Side-chain changes in a minibinder against a DUF5405 domain-containing protein

The target is a DUF5405 domain-containing protein.

Target sequence: MNINIGDKYIIESNAHDFILYEVRIVQQGKTAGQETKARLGYFSKLEQLIKALVSHDIKSDEINSFQDMQQKIENLALQCEKAFSEISK

Starting binder: DEFEREYQTFLKYGYALIMILFVKAIKSPKETKEVRRLIREARKAVTAGDFKEADRLADKVLAGVDKLLQ

Computed backbone of the complex, before any changes:
Amino acid sequence: MNINIGDKYIIESNAHDFILYEVRIVQQGKTAGQETKARLGYFSKLEQLIKALVSHDIKSDEINSFQDMQQKIENLALQCEKAFSEISK
Amino acid sequence: DEFEREYQTFLKYGYALIMILFVKAIKSPKETKEVRRLIREARKAVTAGDFKEADRLADKVLAGVDKLLQ
């Protein structure tokens, strides 16, 4: 299984693990502008991966209110819904 | 701390919401009806600032998701 969550995250699975990646853009050097994958973790269950994804995404920006948190959660969920809909086809 | 409890409730809500979106992609509308109803109520509670109710409803959602994935 390989799922892109918008342009920010990738979920991969193998026989044993779910793997969460963050997509990053190289900022400097010979490869500036190229995409790289930074592995955020290995998880034995998808539920664990999703918890880590939510936590990481919320922490990636400054949060000043629970309204900001709700907005980030809803935006992430929208990207996940789009990605997950490709599985069911 | 009050903010920490609220923060944890938001994490649980987000986790529950995204798990429902996953089961919705692999289960029928009939199978997911109750968990979809519960997450809508949890969203209303979060928006209203009723974090005890939001936490309670999110727990019910996660229990329903777990059952659907069995």
């Amino acid at each position: 299984m390989n799922i892109n969550i918008g342009d920010k995250y990738i979920i991969e699975s193998n026989a044993h693990d779910f793997i969460l990646y963050e997509v990053r853009i190289v900022q400097q050097g010979k490869t500036a502008g190229q995409e790289t994958k930074a592995r955020l973790g290995y998880f034995s269950k998808l539920e664990q991966l999703i918890k880590a994804l939510v936590s990481h995404d919320i922490k990636s920006d400054e949060i000043n209110s629970f309204q900001d948190m709700q907005q980030k959660i809803e935006n992430l969920a929208l990207q996940c819904e789009k990605a997950f809909s490709e599985i069911s086809k | 701390d009050e903010f920490e409890r609220e923060y944890q409730t938001f994490l649980k809500y987000g986790y529950a919401l995204i798990m429902i979106l996953f089961v919705k992609a692999i289960k029928s509308p009939k199978e997911t009806k109750e968990v979809r109803r519960l997450i809508r109520e949890a969203r209303k509670a979060v928006t209203a600032g009723d974090f005890k109710e939001a936490d309670r409803l999110a727990d019910k959602v996660l229990a329903g998701v777990d059952k659907l994935l069995q």

Every structure and binding effect described here is a computational prediction, not a measurement.

The first candidate changes leucine 17 to phenylalanine, leucine 21 to tyrosine and alanine 25 to serine, all in the binder's first helix. Once these changes are made, the predicted interaction is severely undermined. The new side chains keep the old target partners, Ala77, Glu81 and Phe84, but binder Tyr13 loses its hydrogen bond to target Glu74. The rings may crowd this patch, or serine may be too polar for it; this candidate cannot separate the possibilities. The starting binder remains the parent sequence.

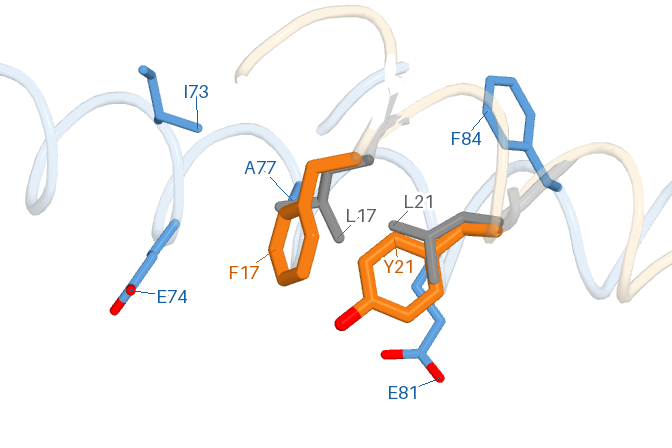
Leucine 21 to tyrosine and leucine 17 to phenylalanine, with old side chains in gray, new ones in orange, and target residues including Ala77, Glu81 and Phe84 in blue. Throughout, dashed lines are the polar contacts of just the one model drawn; only those that persist from model to model count as bonds in the text.

The next candidate changes phenylalanine 10 to methionine in helix 1, and the result is a large gain in predicted binding over the parent sequence. Both side chains lie against target Phe66, Met69, Gln70 and Ile73, and binder Leu11 now reaches target Met69 too. Flexible methionine probably fits this mostly nonpolar surface better than a rigid ring does. This becomes the parent sequence.

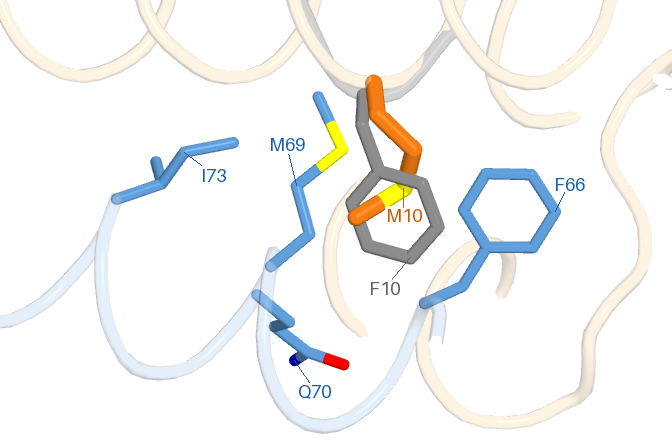
Phenylalanine 10 to methionine, with target Phe66, Met69, Gln70 and Ile73.

Between the parent sequence and a candidate changing isoleucine 18 to asparagine, the better predicted binder is the parent, by far. From helix 1, isoleucine sits among target Ile50, Leu76, Ala77, Cys80 and Phe84, whereas asparagine reaches only Val54 and Ala77. A polar amide is presumably costly to bury in this hydrophobic pocket, and it fills the space poorly. Isoleucine stays.

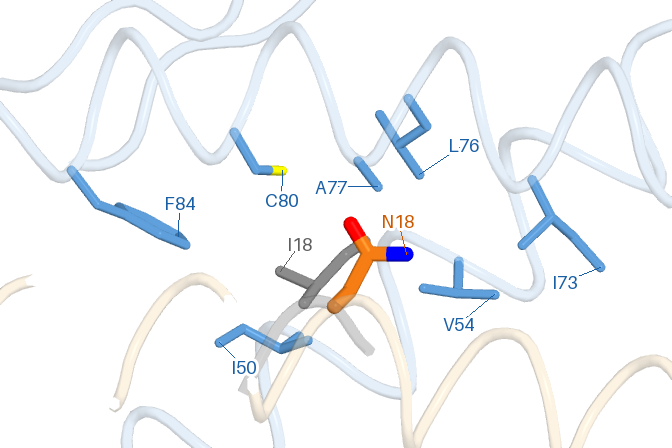
Isoleucine 18 to asparagine, with target Ile50, Val54, Leu76, Ala77, Cys80 and Phe84.

With the change of leucine 11 to tyrosine, binding is expected to stay about level with the parent sequence. This helix 1 position trades target Ile58 and Met69 for Lys51, Val54 and Ser55, adding a hydrogen bond to the backbone of that lysine. The new contacts seem only to compensate for the old, and the change is not kept.

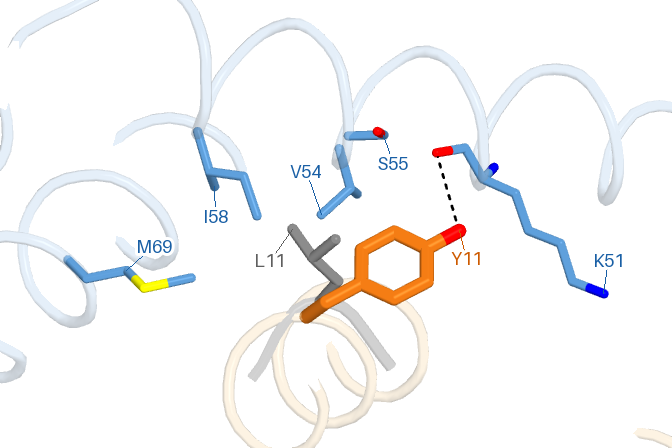
Leucine 11 to tyrosine, with target Lys51, Val54, Ser55, Ile58 and Met69.

Taking the parent sequence as the baseline, changing tyrosine 7 to phenylalanine leaves predicted affinity about where it is. The ring, early in helix 1, still rests on target Ile58 and Met69 and also meets Lys59. The hydroxyl appears dispensable, but removing it offers no advantage, so tyrosine stays.

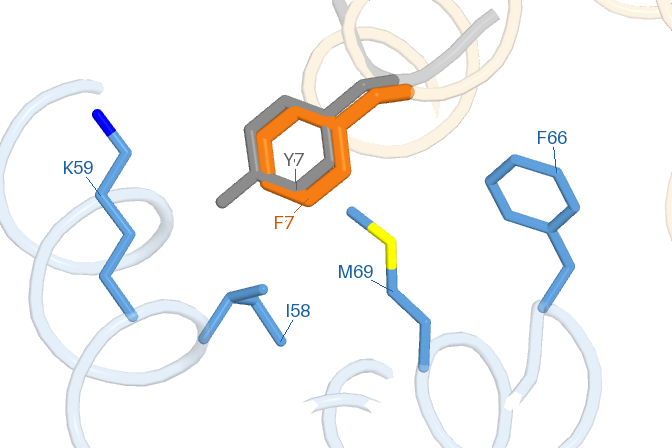
Tyrosine 7 to phenylalanine, with target Ile58, Lys59, Phe66 and Met69.

Once phenylalanine 51 in helix 3 is changed to valine, the modelled interaction is essentially preserved. Valine still touches target Phe66, which gains a contact with binder Val46 and loses one with binder Phe3. A smaller hydrophobic residue apparently suffices here. The parent sequence is unchanged.

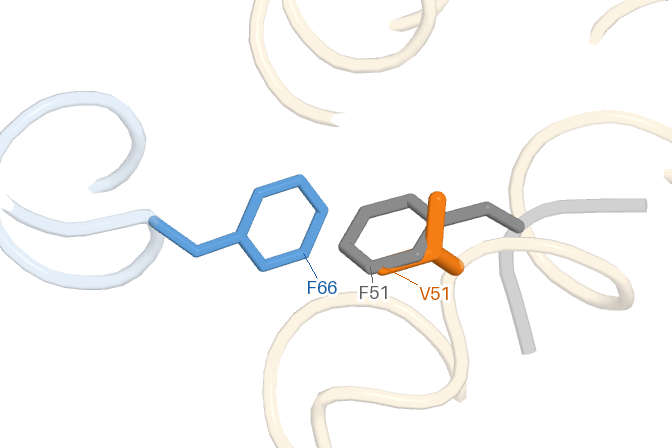
Phenylalanine 51 to valine, with target Phe66.

For the candidate combining tyrosine 7 to valine, methionine 19 to histidine and threonine 47 to isoleucine, the result is a large loss of predicted binding relative to the parent sequence. In helix 1, position 7 leaves target Ile58 and Met69 for Phe66, while histidine puts a more polar group against methionine's target partners, Glu47 and Ile50. In helix 2, isoleucine cannot make threonine's hydrogen bond to target Gln70. Any of these could contribute, and none is carried forward.

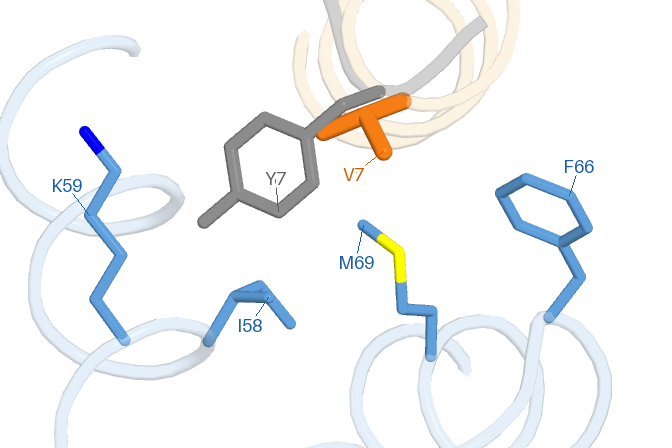
Tyrosine 7 to valine, with target Ile58, Lys59, Phe66 and Met69.

Of the parent sequence and a candidate changing phenylalanine 3 to tryptophan, neither is clearly the better predicted binder. Both rings lean on target Phe66 from the beginning of helix 1. The larger one finds no additional partner and is not adopted.

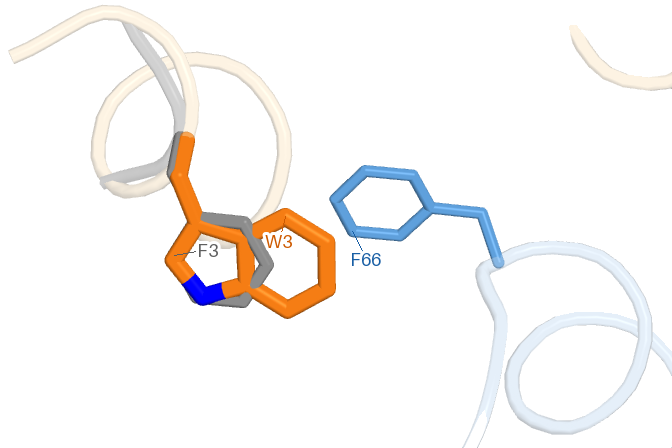
Phenylalanine 3 to tryptophan, with target Phe66.

When valine 46 is changed to proline, binding is expected to fall sharply relative to the parent sequence. Proline still touches target Gln70, but binder Thr47 loses its hydrogen bond to that residue, and binder Arg43 fits less closely against target Glu74. Proline lacks the backbone amide hydrogen that a helix uses, so it plausibly distorts helix 2 and displaces these neighbors. Valine is retained.

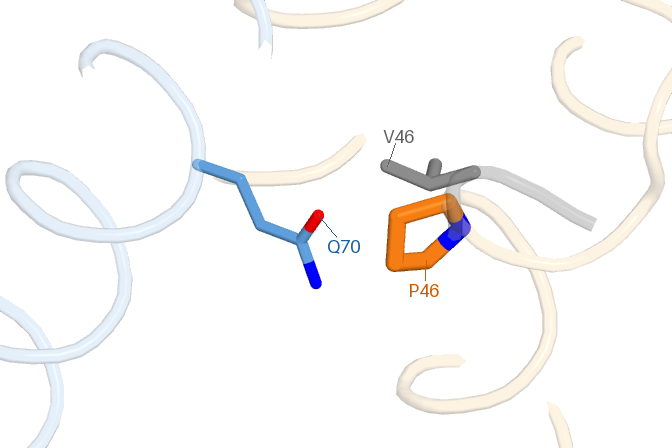
Valine 46 to proline, with target Gln70.

Against the parent sequence, changing isoleucine 20 to valine raises predicted affinity. Neither residue at this helix 1 position has a lasting contact with the target, and the only difference elsewhere is that binder Phe22 loses touch with target Ile87. The contacts do not explain the gain. This candidate becomes the parent sequence, carrying Met10 and Val20.

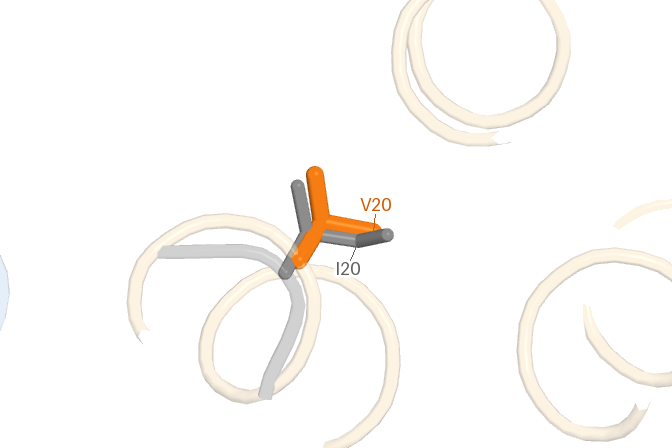
Isoleucine 20 to valine, with no target residue near enough to be drawn.

Once arginine 43 in helix 2 is changed to asparagine, the predicted interaction remains much as in the parent sequence. Arginine lies along target Glu74 and forms a salt bridge with it, while the shorter, neutral asparagine offers a hydrogen bond instead. A positive charge therefore seems unnecessary if a polar contact survives. Arginine stays.

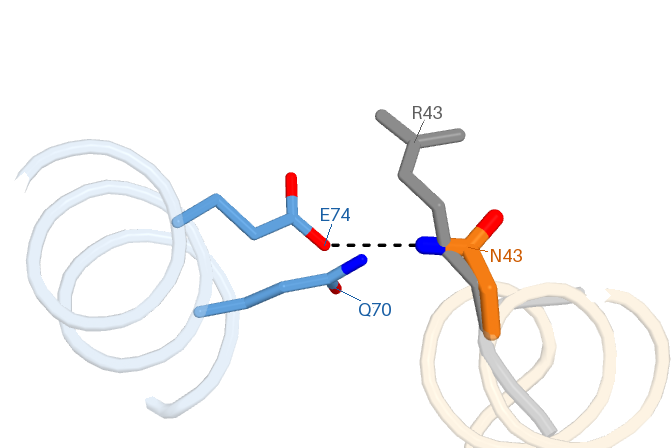
Arginine 43 to asparagine, with target Gln70 and Glu74.

Leucine 21 to tyrosine is next examined alone, and predicted binding is on a par with the parent sequence. Tyrosine covers the same target residues, Ala77 and Glu81, and binder Leu17 picks up target Glu74. Although the background now differs, this suggests that the first candidate's loss involves position 17, position 25 or the combination. The change is not kept.

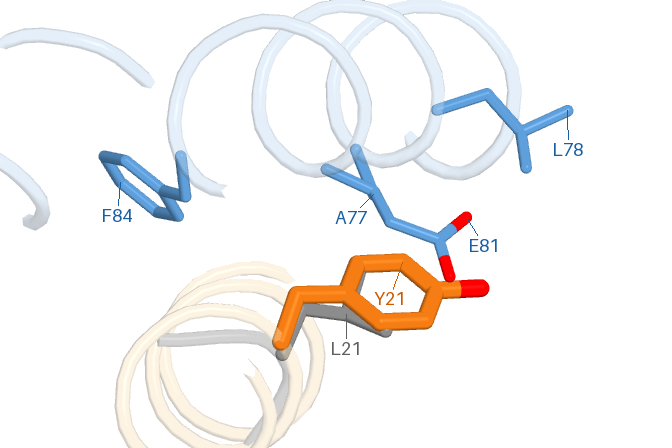
Leucine 21 to tyrosine, with target Ala77, Leu78, Glu81 and Phe84.

With tyrosine 7 to isoleucine, glycine 14 to methionine and alanine 25 to serine together in helix 1, binding is expected to drop far below that of the parent sequence. Isoleucine, like valine earlier, leaves target Ile58 and Met69 for Phe66, and serine stays against target Phe84. Glycine only grazes target Val54 and Ile73, whereas methionine presses on both and on Ile58 and Leu76. Those added contacts may reflect crowding where the helix needs to lie close, but no single change is isolated. All are dropped.

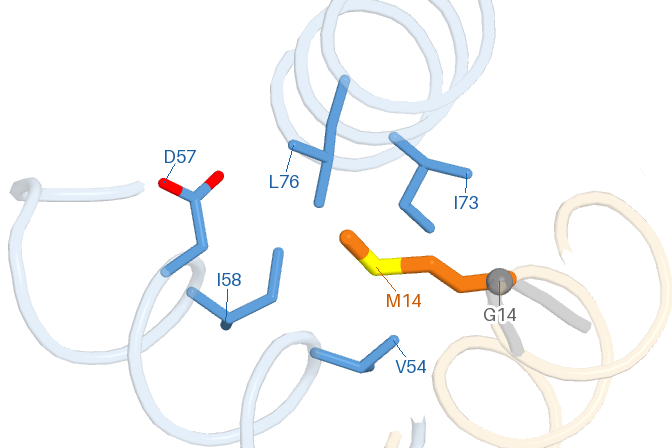
Glycine 14 to methionine, with target Val54, Asp57, Ile58, Ile73 and Leu76.

Relative to the parent sequence, changing valine 46 to arginine lowers predicted affinity. Valine sits against target Gln70, which arginine hardly brushes. Contacts shift elsewhere too, with both gains and losses; binder Tyr7, for example, parts from target Ile58. Since arginine is normally comfortable in a helix, this position probably needs a compact side chain as well as a regular backbone. Valine again stays.

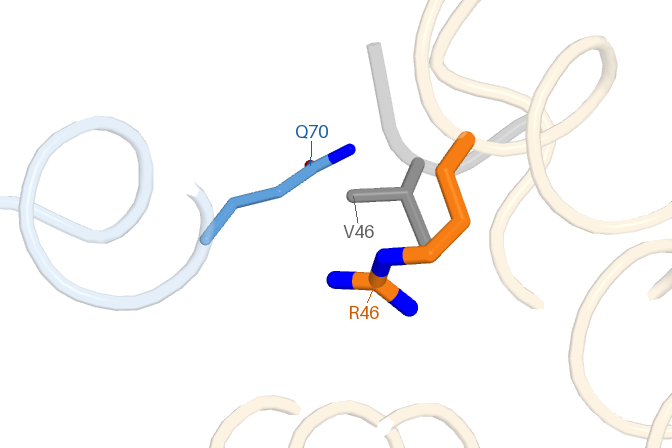
Valine 46 to arginine, with target Gln70.

Between the parent sequence and a candidate changing phenylalanine 3 to valine, tyrosine 13 to asparagine and tyrosine 15 to threonine, the better predicted binder is the candidate. Each change removes a ring from helix 1. Valine keeps only a glancing contact with target Phe66, asparagine gives up target Ile73 and the hydrogen bond to Glu74, and threonine holds on to target Ile50 and Lys51. Meanwhile binder Leu11 leaves target Ile58 and gains Lys51, Val54 and Ser55. Smaller side chains may let the helix settle differently, but the contacts give no clear explanation, and no one change can take the credit. All three enter the parent sequence.

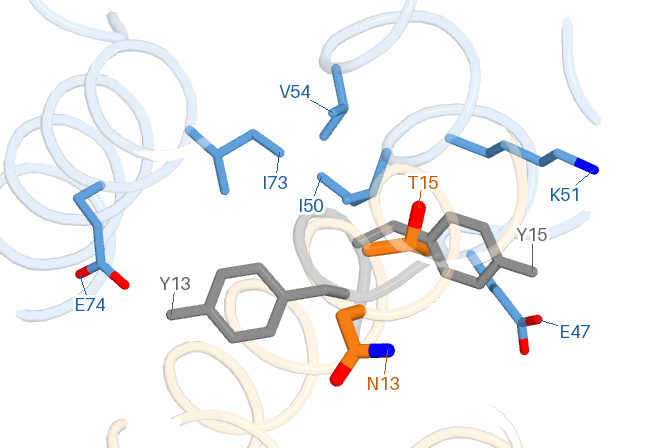
Tyrosine 15 to threonine and tyrosine 13 to asparagine, with target Ile50, Lys51, Ile73 and Glu74.

Once methionine 10 is changed to phenylalanine, phenylalanine 22 to leucine and phenylalanine 51 to valine, the predicted interaction is weaker than in the parent sequence. Position 10 keeps target Phe66 and Met69 but loses Gln70. Leucine keeps target Leu46 and Phe84 but misses Ile87, and valine no longer reaches target Phe66. The earlier single change makes position 10 a likely contributor, though the smaller side chains may also cost something. These changes are discarded.

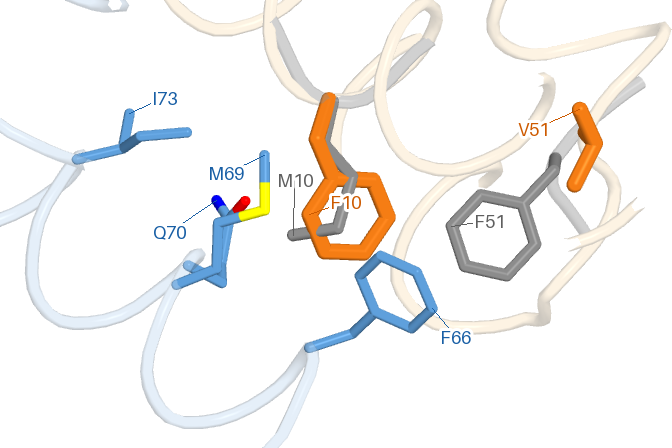
Methionine 10 to phenylalanine and phenylalanine 51 to valine, with target Phe66, Met69, Gln70 and Ile73.

The best design overall differs from the start by Val3, Met10, Asn13, Thr15 and Val20. It is predicted to bind far better than the starting binder, and its interface is modelled with confidence.

Final binder: DEVEREYQTMLKNGTALIMVLFVKAIKSPKETKEVRRLIREARKAVTAGDFKEADRLADKVLAGVDKLLQ

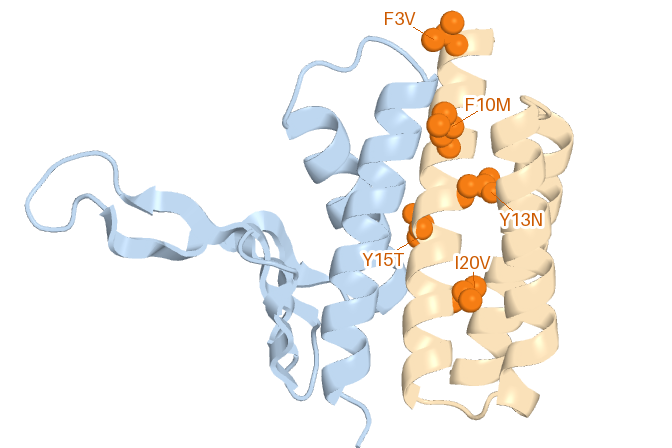
The whole final complex, with the target in pale blue, the binder in pale orange, and side chains that differ from the start as orange spheres.

For this target, the predictions favor a largely hydrophobic face on binder helix 1. The clearest preferences are flexible methionine at 10, against target Phe66, Met69 and Gln70, and nonpolar isoleucine at 18, in the pocket around target Ile50, Leu76 and Phe84. Binder Leu17, Met19, Phe22 and Ala25 extend that face, although none is tested alone. Positions 11 and 21 accept leucine or tyrosine. Position 7 accepts tyrosine or phenylalanine and may need a ring. Smaller residues at 3, 13 and 15 are favored as a group, as is valine at 20, outside the contact surface.

Around this core, the models pair target Glu81 with binder Lys24, target Glu74 with arginine or asparagine at 43, and target Gln70 with a compact valine at 46, while binder Phe51 helps cover target Phe66. The predictions argue against phenylalanine at 10, asparagine at 18, and proline or arginine at 46. More tentatively, because the evidence comes from combined changes, they also discourage valine or isoleucine at 7, added bulk at 14 or 17, and serine at 25.